Nanobody mutations against a DUF493 family protein

A leucine at the very end of the chain marks this site on a DUF493 family protein from a Myxococcales bacterium. It lies among β-strands that mix hydrophobic and basic side chains, flanked by helices and a proline-rich N-terminal segment. All structures and binding outcomes here are computer predictions from a modelled interface, and none has been measured.

Target: MTSTPTPPHPRTAPSRDALLAVHDFPGEFIIKVFGPGPEQSDFNTRAAALAREVIRDEARITTRERVTPSGAKVCVTLEMHVLTVEEVEQVYARLYTLRDLLMIL

Starting nanobody: QVQLQESGGGLVQAGGSLRLSCAASGTTDDILINGWYRQAPGKERELVAGITRHGFTYYADSVKSRFTISRDNAKNTVYLQMNSLKPEDTAVYYCAALTFERLEYGYWGQGTQVTVSS

Co-folded model of the target and the binder:
């Protein structure tokens, strides 16, 4: 192999059982969404908008961005106060519609 | 910067168990995913198991139900419990960590040999 492999990431949202096992609801939930950087795309804006379609109360969601040193990638951090596990499931479902998505954690 | 140190490898008979440990130091709060990989002679390095910062786990099909990944955040240590070991599990096992600043490469330990005798 000519290059070091990167660790693979999950390709689907966590199951309801997994979410309930590690988090209490209502509560704080953080999702990190990775995609092309803001010089190459509007990925950051689209990711934040999808989350805000589910978490419509502005007081319950804050979004932050980090860009890699090269500028090639962005991490959009969604800091949410969620009321139910269903809200988290809906946010994941919306985010997985992003065609240029690298990973969601 | 993250440094990873594996331990717990060795020789074990088929059907036996081993527990691998991976101690992380440095900027460990930056870690997004911890993982275990293995490489057998003449083969490519392959994923064995991973755990996300939320604690969600995932496994290669070949090790499901036999191997369990877990993490102790207080000790910054990731474990791989390997049960019902088979000769085909023989490999060098590598601990890995993915951070945002090194998304393309990750951080890797030196590896620890696991040998399963028939």
């Amino acid at each position: 192999m000519t290059s070091t492999p990167t660790p693979p990431h999950p390709r689907t949202a966590p199951s309801r059982d997994a979410l309930l096992a590690v988090h209490d609801f209502p509560g704080e939930f953080i999702i990190k969404v990775f995609g092309p950087g803001p010089e190459q795309s509007d990925f950051n804006t689209r990711a934040a908008a999808l989350a805000r379609e589910v978490i419509r109360d502005e007081a319950r969601i804050t979004t932050r961005e980090r860009v890699t040193p090269s500028g090639a990638k962005v991490c959009v951090t969604l800091e949410m106060h969620v009321l139910t596990v269903e809200e988290v499931e809906q946010v994941y479902a919306r985010l997985y519609t992003l065609r240029d998505l690298l990973m969601i954690l | 910067q993250v440094q990873l140190q594996e331990s717990g490898g060795g020789l074990v008979q088929a059907g036996g168990s081993l527990r691998l440990s991976c101690a992380a130091s440095g900027t460990t709060d930056d870690i997004l995913i911890n993982g275990w990989y293995r490489q057998a002679p003449g083969k490519e390095r392959e994923l064995v198991a991973g755990i996300t910062r939320h604690g969600f786990t995932y496994y290669a099909d070949s090790v499901k139900s036999r191997f369990t990944i877990s993490r102790d955040n207080a000790k910054n240590t990731v474990y791989l419990q390997m049960n019902s070991l088979k000769p085909e599990d023989t490999a060098v096992y590598y601990c890995a960590a993915l951070t945002f600043e090194r998304l393309e490469y990750g951080y890797w330990g030196q590896g620890t040999q696991v040998t399963v005798s028939s």

Residues are numbered sequentially along each chain, without an antibody numbering scheme. Every mutation is in the nanobody, and each mutant is built on and compared with the reference, the best design so far, which is initially the starting sequence.

Mutant 1. I33L in CDR1 and E104Q in CDR3 leave predicted affinity about level. Leu33 touches target His9 and Leu105 just as isoleucine does, as suits a side chain of the same size and character. Gln104 makes a backbone hydrogen bond to target Thr6, which the glutamate only grazes, but binder His54 loses its bond to target His23. Neither mutation is kept.

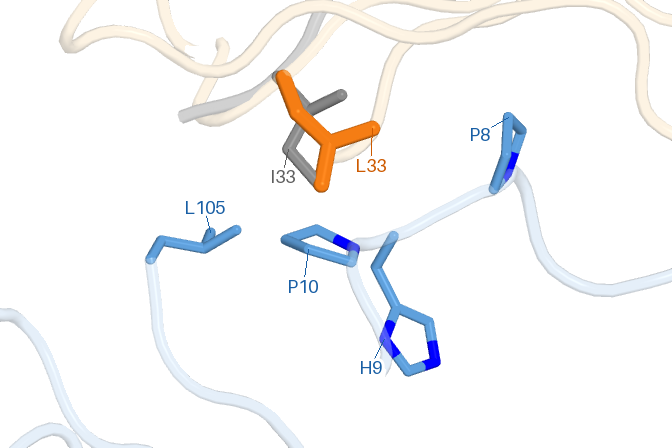
I33L near target Pro8, His9, Pro10 and Leu105, with the old side chain in gray, the new one in orange and target residues in blue. Here and below, any dashes link polar atoms that lie close in one sampled model; only those that persist from model to model count as bonds in the text.

Mutant 2. F100H and L103M, both in CDR3, are predicted to impair binding. Phe100 lies across target Phe34, Arg66, Val67, Thr68, Val74 and Cys75, whereas the smaller, more polar histidine reaches only Arg66 and Cys75. Met103 preserves the leucine's contacts with target Phe34 and Lys73. Lost hydrophobic cover at position 100 is the likelier cause, though the pair is not separated. The reference stands.

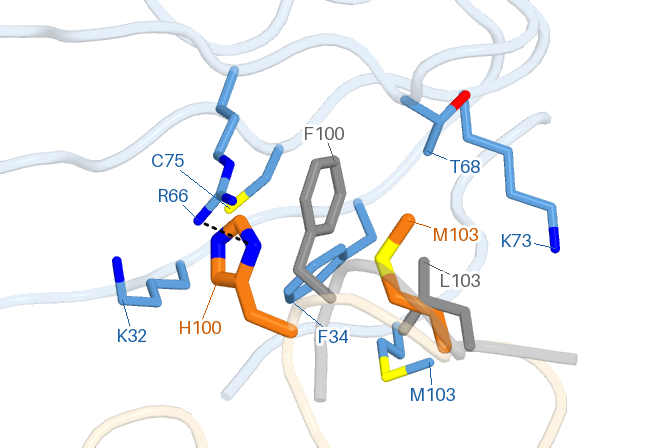
F100H and L103M with target Phe34, Arg66, Thr68, Lys73 and Cys75.

Mutant 3. With L98K and Y105H in CDR3, predicted affinity falls. In the reference, Leu98 rests against target Pro7 and Met103, and Tyr105 brushes Thr4 and Pro5. The mutant cannot be placed reliably on the target, so its contacts are unknown. A charged lysine between nonpolar partners is a plausible problem, but the histidine may contribute. Both are dropped.

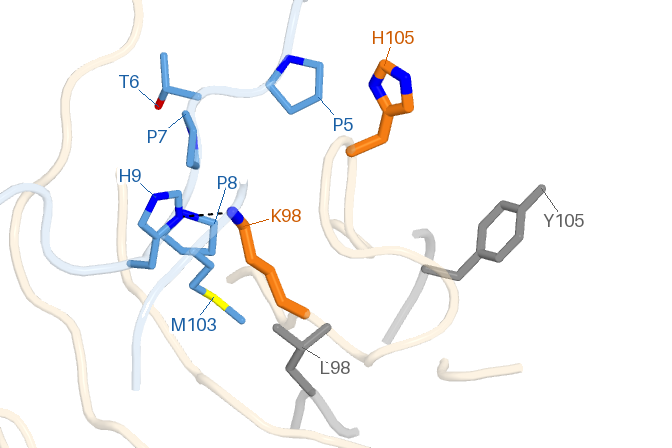
L98K and Y105H with target Pro5, Thr6, Pro7, Pro8 and Met103.

Mutant 4. Predicted affinity falls sharply with F100W and L103Q in CDR3, and both are discarded. Again there is no dependable model of the complex. Tryptophan may be too bulky for the space phenylalanine fills between target Phe34 and the strand carrying Arg66, while glutamine puts a polar amide where leucine meets Phe34 and Lys73. Either could be responsible.

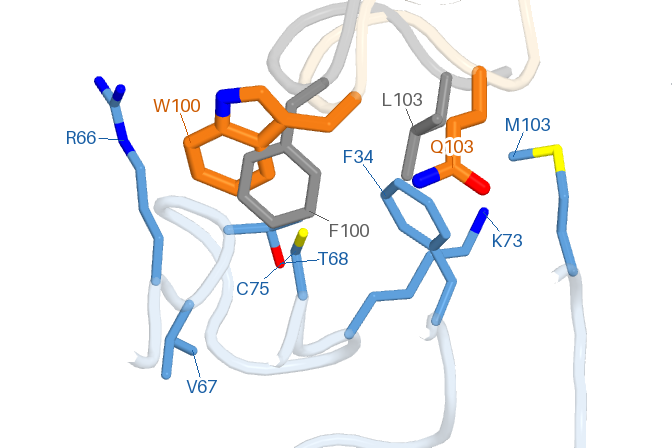
F100W and L103Q with target Phe34, Arg66, Thr68, Lys73 and Cys75.

Mutant 5. D29S in CDR1 and R53F in CDR2 are predicted to improve binding. Arg53 holds its positive charge close to target Lys32. Phenylalanine removes that repulsion and settles against Ile30, Lys32 and Leu105, a surface that suits a ring because much of a lysine is hydrocarbon. Position 29 has no lasting target contact in either form, although neighboring binder Asp30 gains a salt bridge to target Arg66. The contacts point to position 53 without isolating it. This mutant becomes the reference.

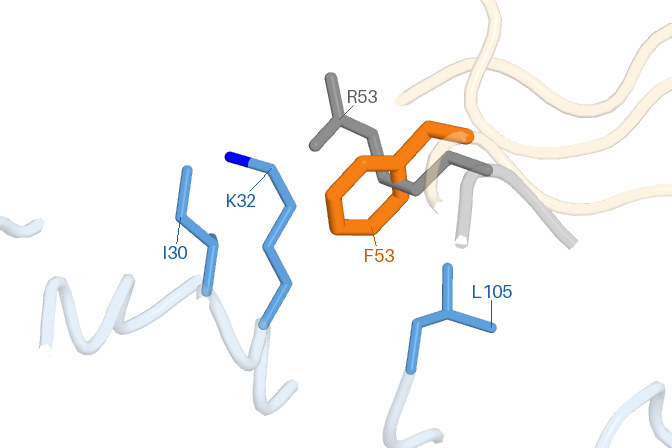
R53F with target Ile30, Lys32 and Leu105.

Mutant 6. Combining F53L in CDR2 with L98F in CDR3 lowers predicted affinity. Leu53 retains target Lys32 and Leu105 but misses Ile30, and Phe98 trades Met103 for Pro7 and Pro8. The nanobody also shifts on the target, losing the salt bridge from its Asp30 to Arg66. That movement makes the loss hard to assign to either mutation, and neither is retained.

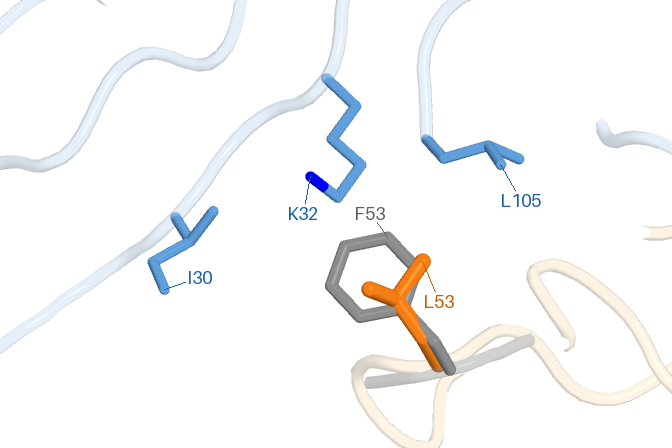
F53L with target Ile30, Lys32 and Leu105.

Mutant 7. H54Q and T57P in CDR2 bring a large rise in predicted affinity. His54 touches target Phe29 and Leu105 and hydrogen-bonds to the backbone of Ile30. Gln54 keeps that bond and adds others to the Leu105 backbone and to Tyr92, probably because its flexible amide can donate and accept at once. Position 57 makes no consistent contact before or after, but proline could help by stiffening the loop. Both mutations enter the reference.

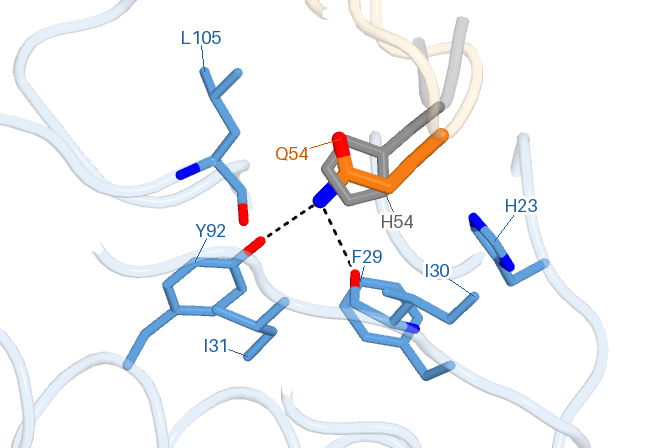
H54Q with target Phe29, Ile30, Tyr92 and Leu105.

Mutant 8. S29D in CDR1 and F53S in CDR2 are predicted to impair binding severely. The restored Asp29 stays clear of the target, like the serine it replaces. Ser53 gives up the ring's contacts with target Ile30, Lys32 and Leu105, and adjacent binder Gln54 loses its bond to the Ile30 backbone. Uncovering this patch seems the main cost. The reference remains mutant 7.

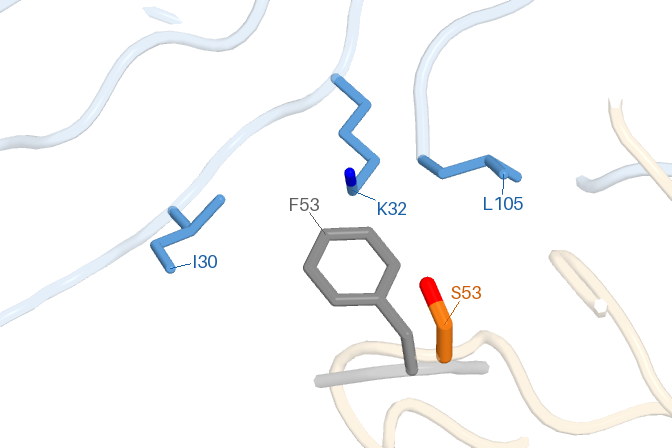
F53S with target Ile30, Lys32 and Leu105.

Mutant 9. G55K in CDR2 makes no appreciable difference to predicted affinity. Glycine and lysine alike only skim target Val22, on a helix beside the strands. The long charged side chain presumably points into solvent, where it finds no partner and causes no clash. Gly55 stays.

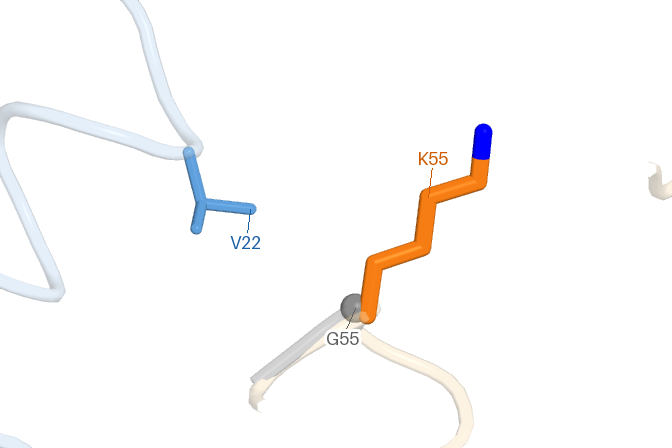
G55K with target Val22.

Mutant 10. Predicted affinity falls with L32A in CDR1. Leu32 spans target Lys32, Phe34 and Leu105, while alanine's methyl group hardly reaches Leu105. Binder Phe100 picks up target Lys32 but loses Arg66 and Cys75, which suggests that the leucine both covers the strands and helps position CDR3. Leu32 is retained.

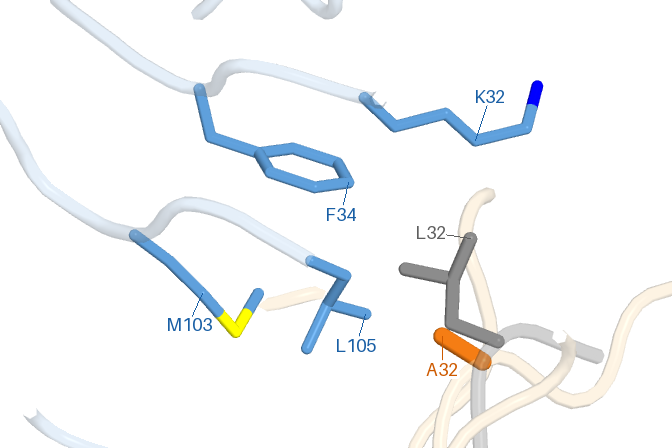
L32A with target Lys32, Phe34 and Leu105.

Mutant 11. Q54L in CDR2 is predicted to weaken binding greatly. Leucine fits against target Phe29 and Ile30, but its side chain cannot hydrogen-bond, and the links to Tyr92 and the backbone of Ile30 and Leu105 disappear. Since the two residues are similar in size, polarity appears to be what matters here. The reference keeps Gln54.

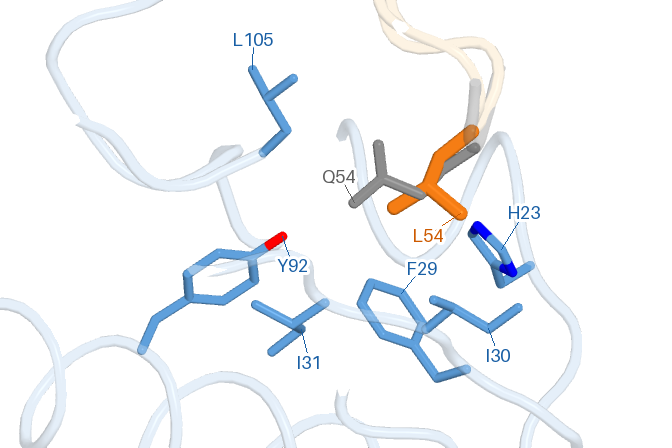
Q54L with target Phe29, Ile30, Tyr92 and Leu105.

Mutant 12. I33M in CDR1 lowers predicted affinity and is not adopted. Methionine still meets target Leu105 but exchanges His9 for Pro7. Leucine, in mutant 1, keeps His9 with little overall change, so a compact branched side chain may fit this gap better than a long flexible one.

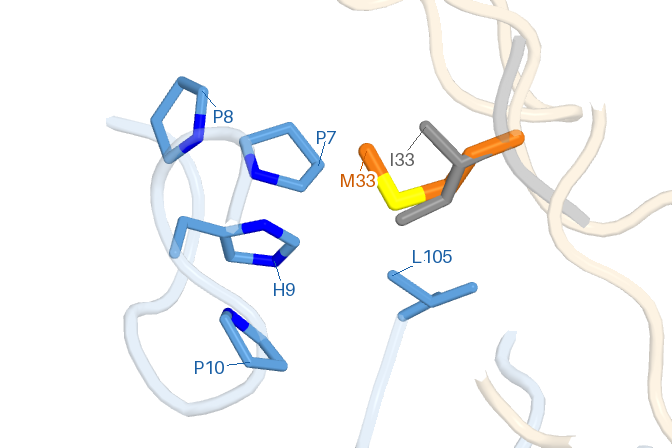
I33M with target Pro7, His9 and Leu105.

Mutant 13. For F53D with Y58F, both in CDR2, predicted affinity falls. Asp53 forms a salt bridge with target Lys32 but abandons the nonpolar contacts with Ile30 and Leu105. Phe58 lacks the hydroxyl that bonds to the target Pro8 backbone, and it loses Pro10 while keeping His9. The new charge pair evidently does not offset the combined losses, and the reference is unchanged.

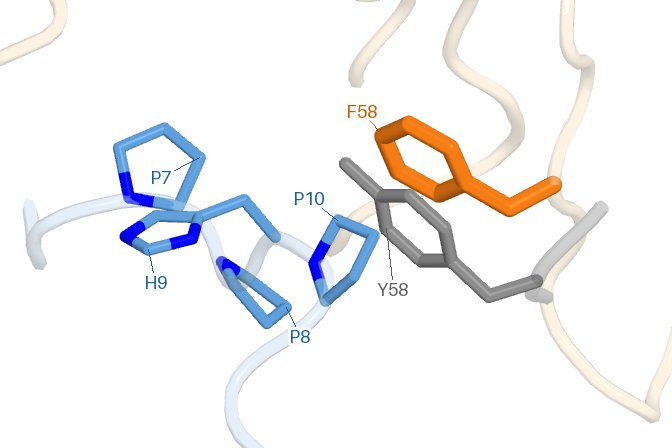
Y58F with target Pro7, Pro8, His9 and Pro10.

Mutant 14. Y105F in CDR3 is predicted to improve binding. In the reference, Tyr105 leans on target Pro8 and hydrogen-bonds to its backbone. Phenylalanine keeps the ring contact without the bond, and binder Tyr58 gains contact with the same proline. A less polar ring may let the pair fit more snugly around it, but the contacts do not clearly explain the gain. This mutant is the new reference.

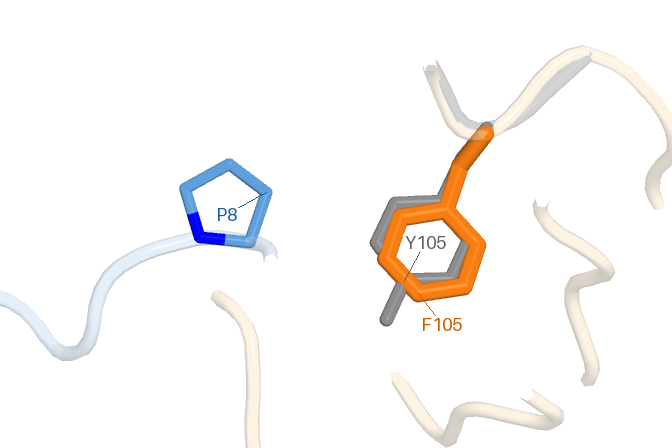
Y105F with target Pro8.

Mutant 15. F53S in CDR2, on its own, causes a steep fall in predicted affinity. Serine again fails to engage target Ile30, Lys32 and Leu105. Binder Leu32 also loses target Lys32, and Gln54 loses its bond to Tyr92, so the ring probably supports its neighbors too. This mutation is sufficient to account for the result of mutant 8. Phe53 stays.

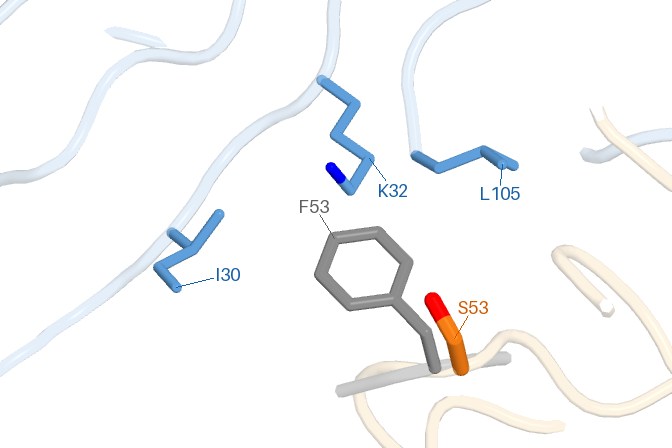
F53S with target Ile30, Lys32 and Leu105.

Mutant 16. Y58F in CDR2, made singly, is predicted to impair binding and is dropped. The hydrogen bond to the target Pro8 backbone vanishes along with ring contacts to Pro8 and Pro10, leaving His9. Binder Thr52 and Phe105 also lose touch with these prolines. Unlike the hydroxyl at binder position 105, this one seems to hold the target's N-terminal segment in place, and its removal may explain much of mutant 13.

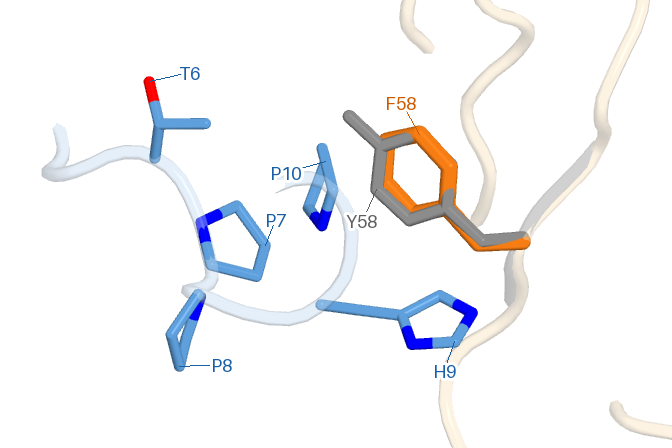
Y58F with target Pro8, His9 and Pro10.

The best design is mutant 14, which carries D29S, R53F, H54Q, T57P and Y105F. Its interface is modelled with confidence, and its predicted affinity is far above that of the starting nanobody.

Final nanobody: QVQLQESGGGLVQAGGSLRLSCAASGTTSDILINGWYRQAPGKERELVAGITFQGFPYYADSVKSRFTISRDNAKNTVYLQMNSLKPEDTAVYYCAALTFERLEFGYWGQGTQVTVSS

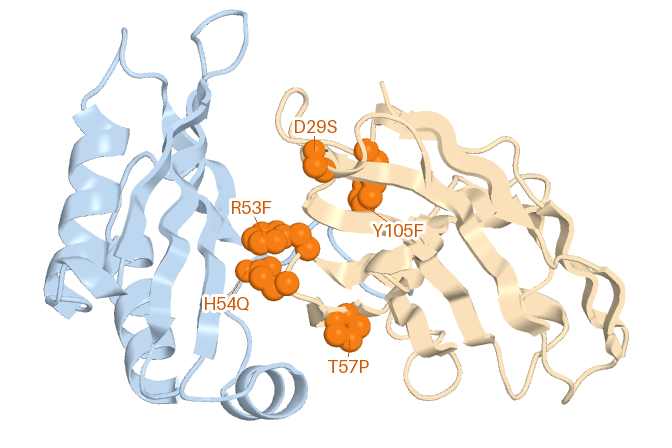
The final complex, with the target in pale blue, the nanobody in pale orange and side chains that differ from the start as orange spheres.

Against this target, the predictions favor hydrophobic cover of the strands, secured by well-placed hydrogen bonds. Binder position 53 suits a phenylalanine over target Ile30, Lys32 and Leu105, and position 54 a glutamine that reaches Tyr92 and the exposed backbone. Binder Leu32, Phe100 and Leu103 surround target Phe34, though only Leu32 is tested alone. Along the target's proline-rich segment, the preference is for a branched aliphatic residue at binder position 33, tyrosine at 58 and phenylalanine at 105. Binder Phe56 against the helix and Asp30 opposite target Arg66 complete the interface but are never varied.

The predictions disfavor small side chains at binder positions 32 and 53, leucine at 54, methionine at 33 and loss of the hydroxyl at 58. On the weaker evidence of paired mutations, they also argue against charge at 53 or 98 and against histidine or tryptophan at 100.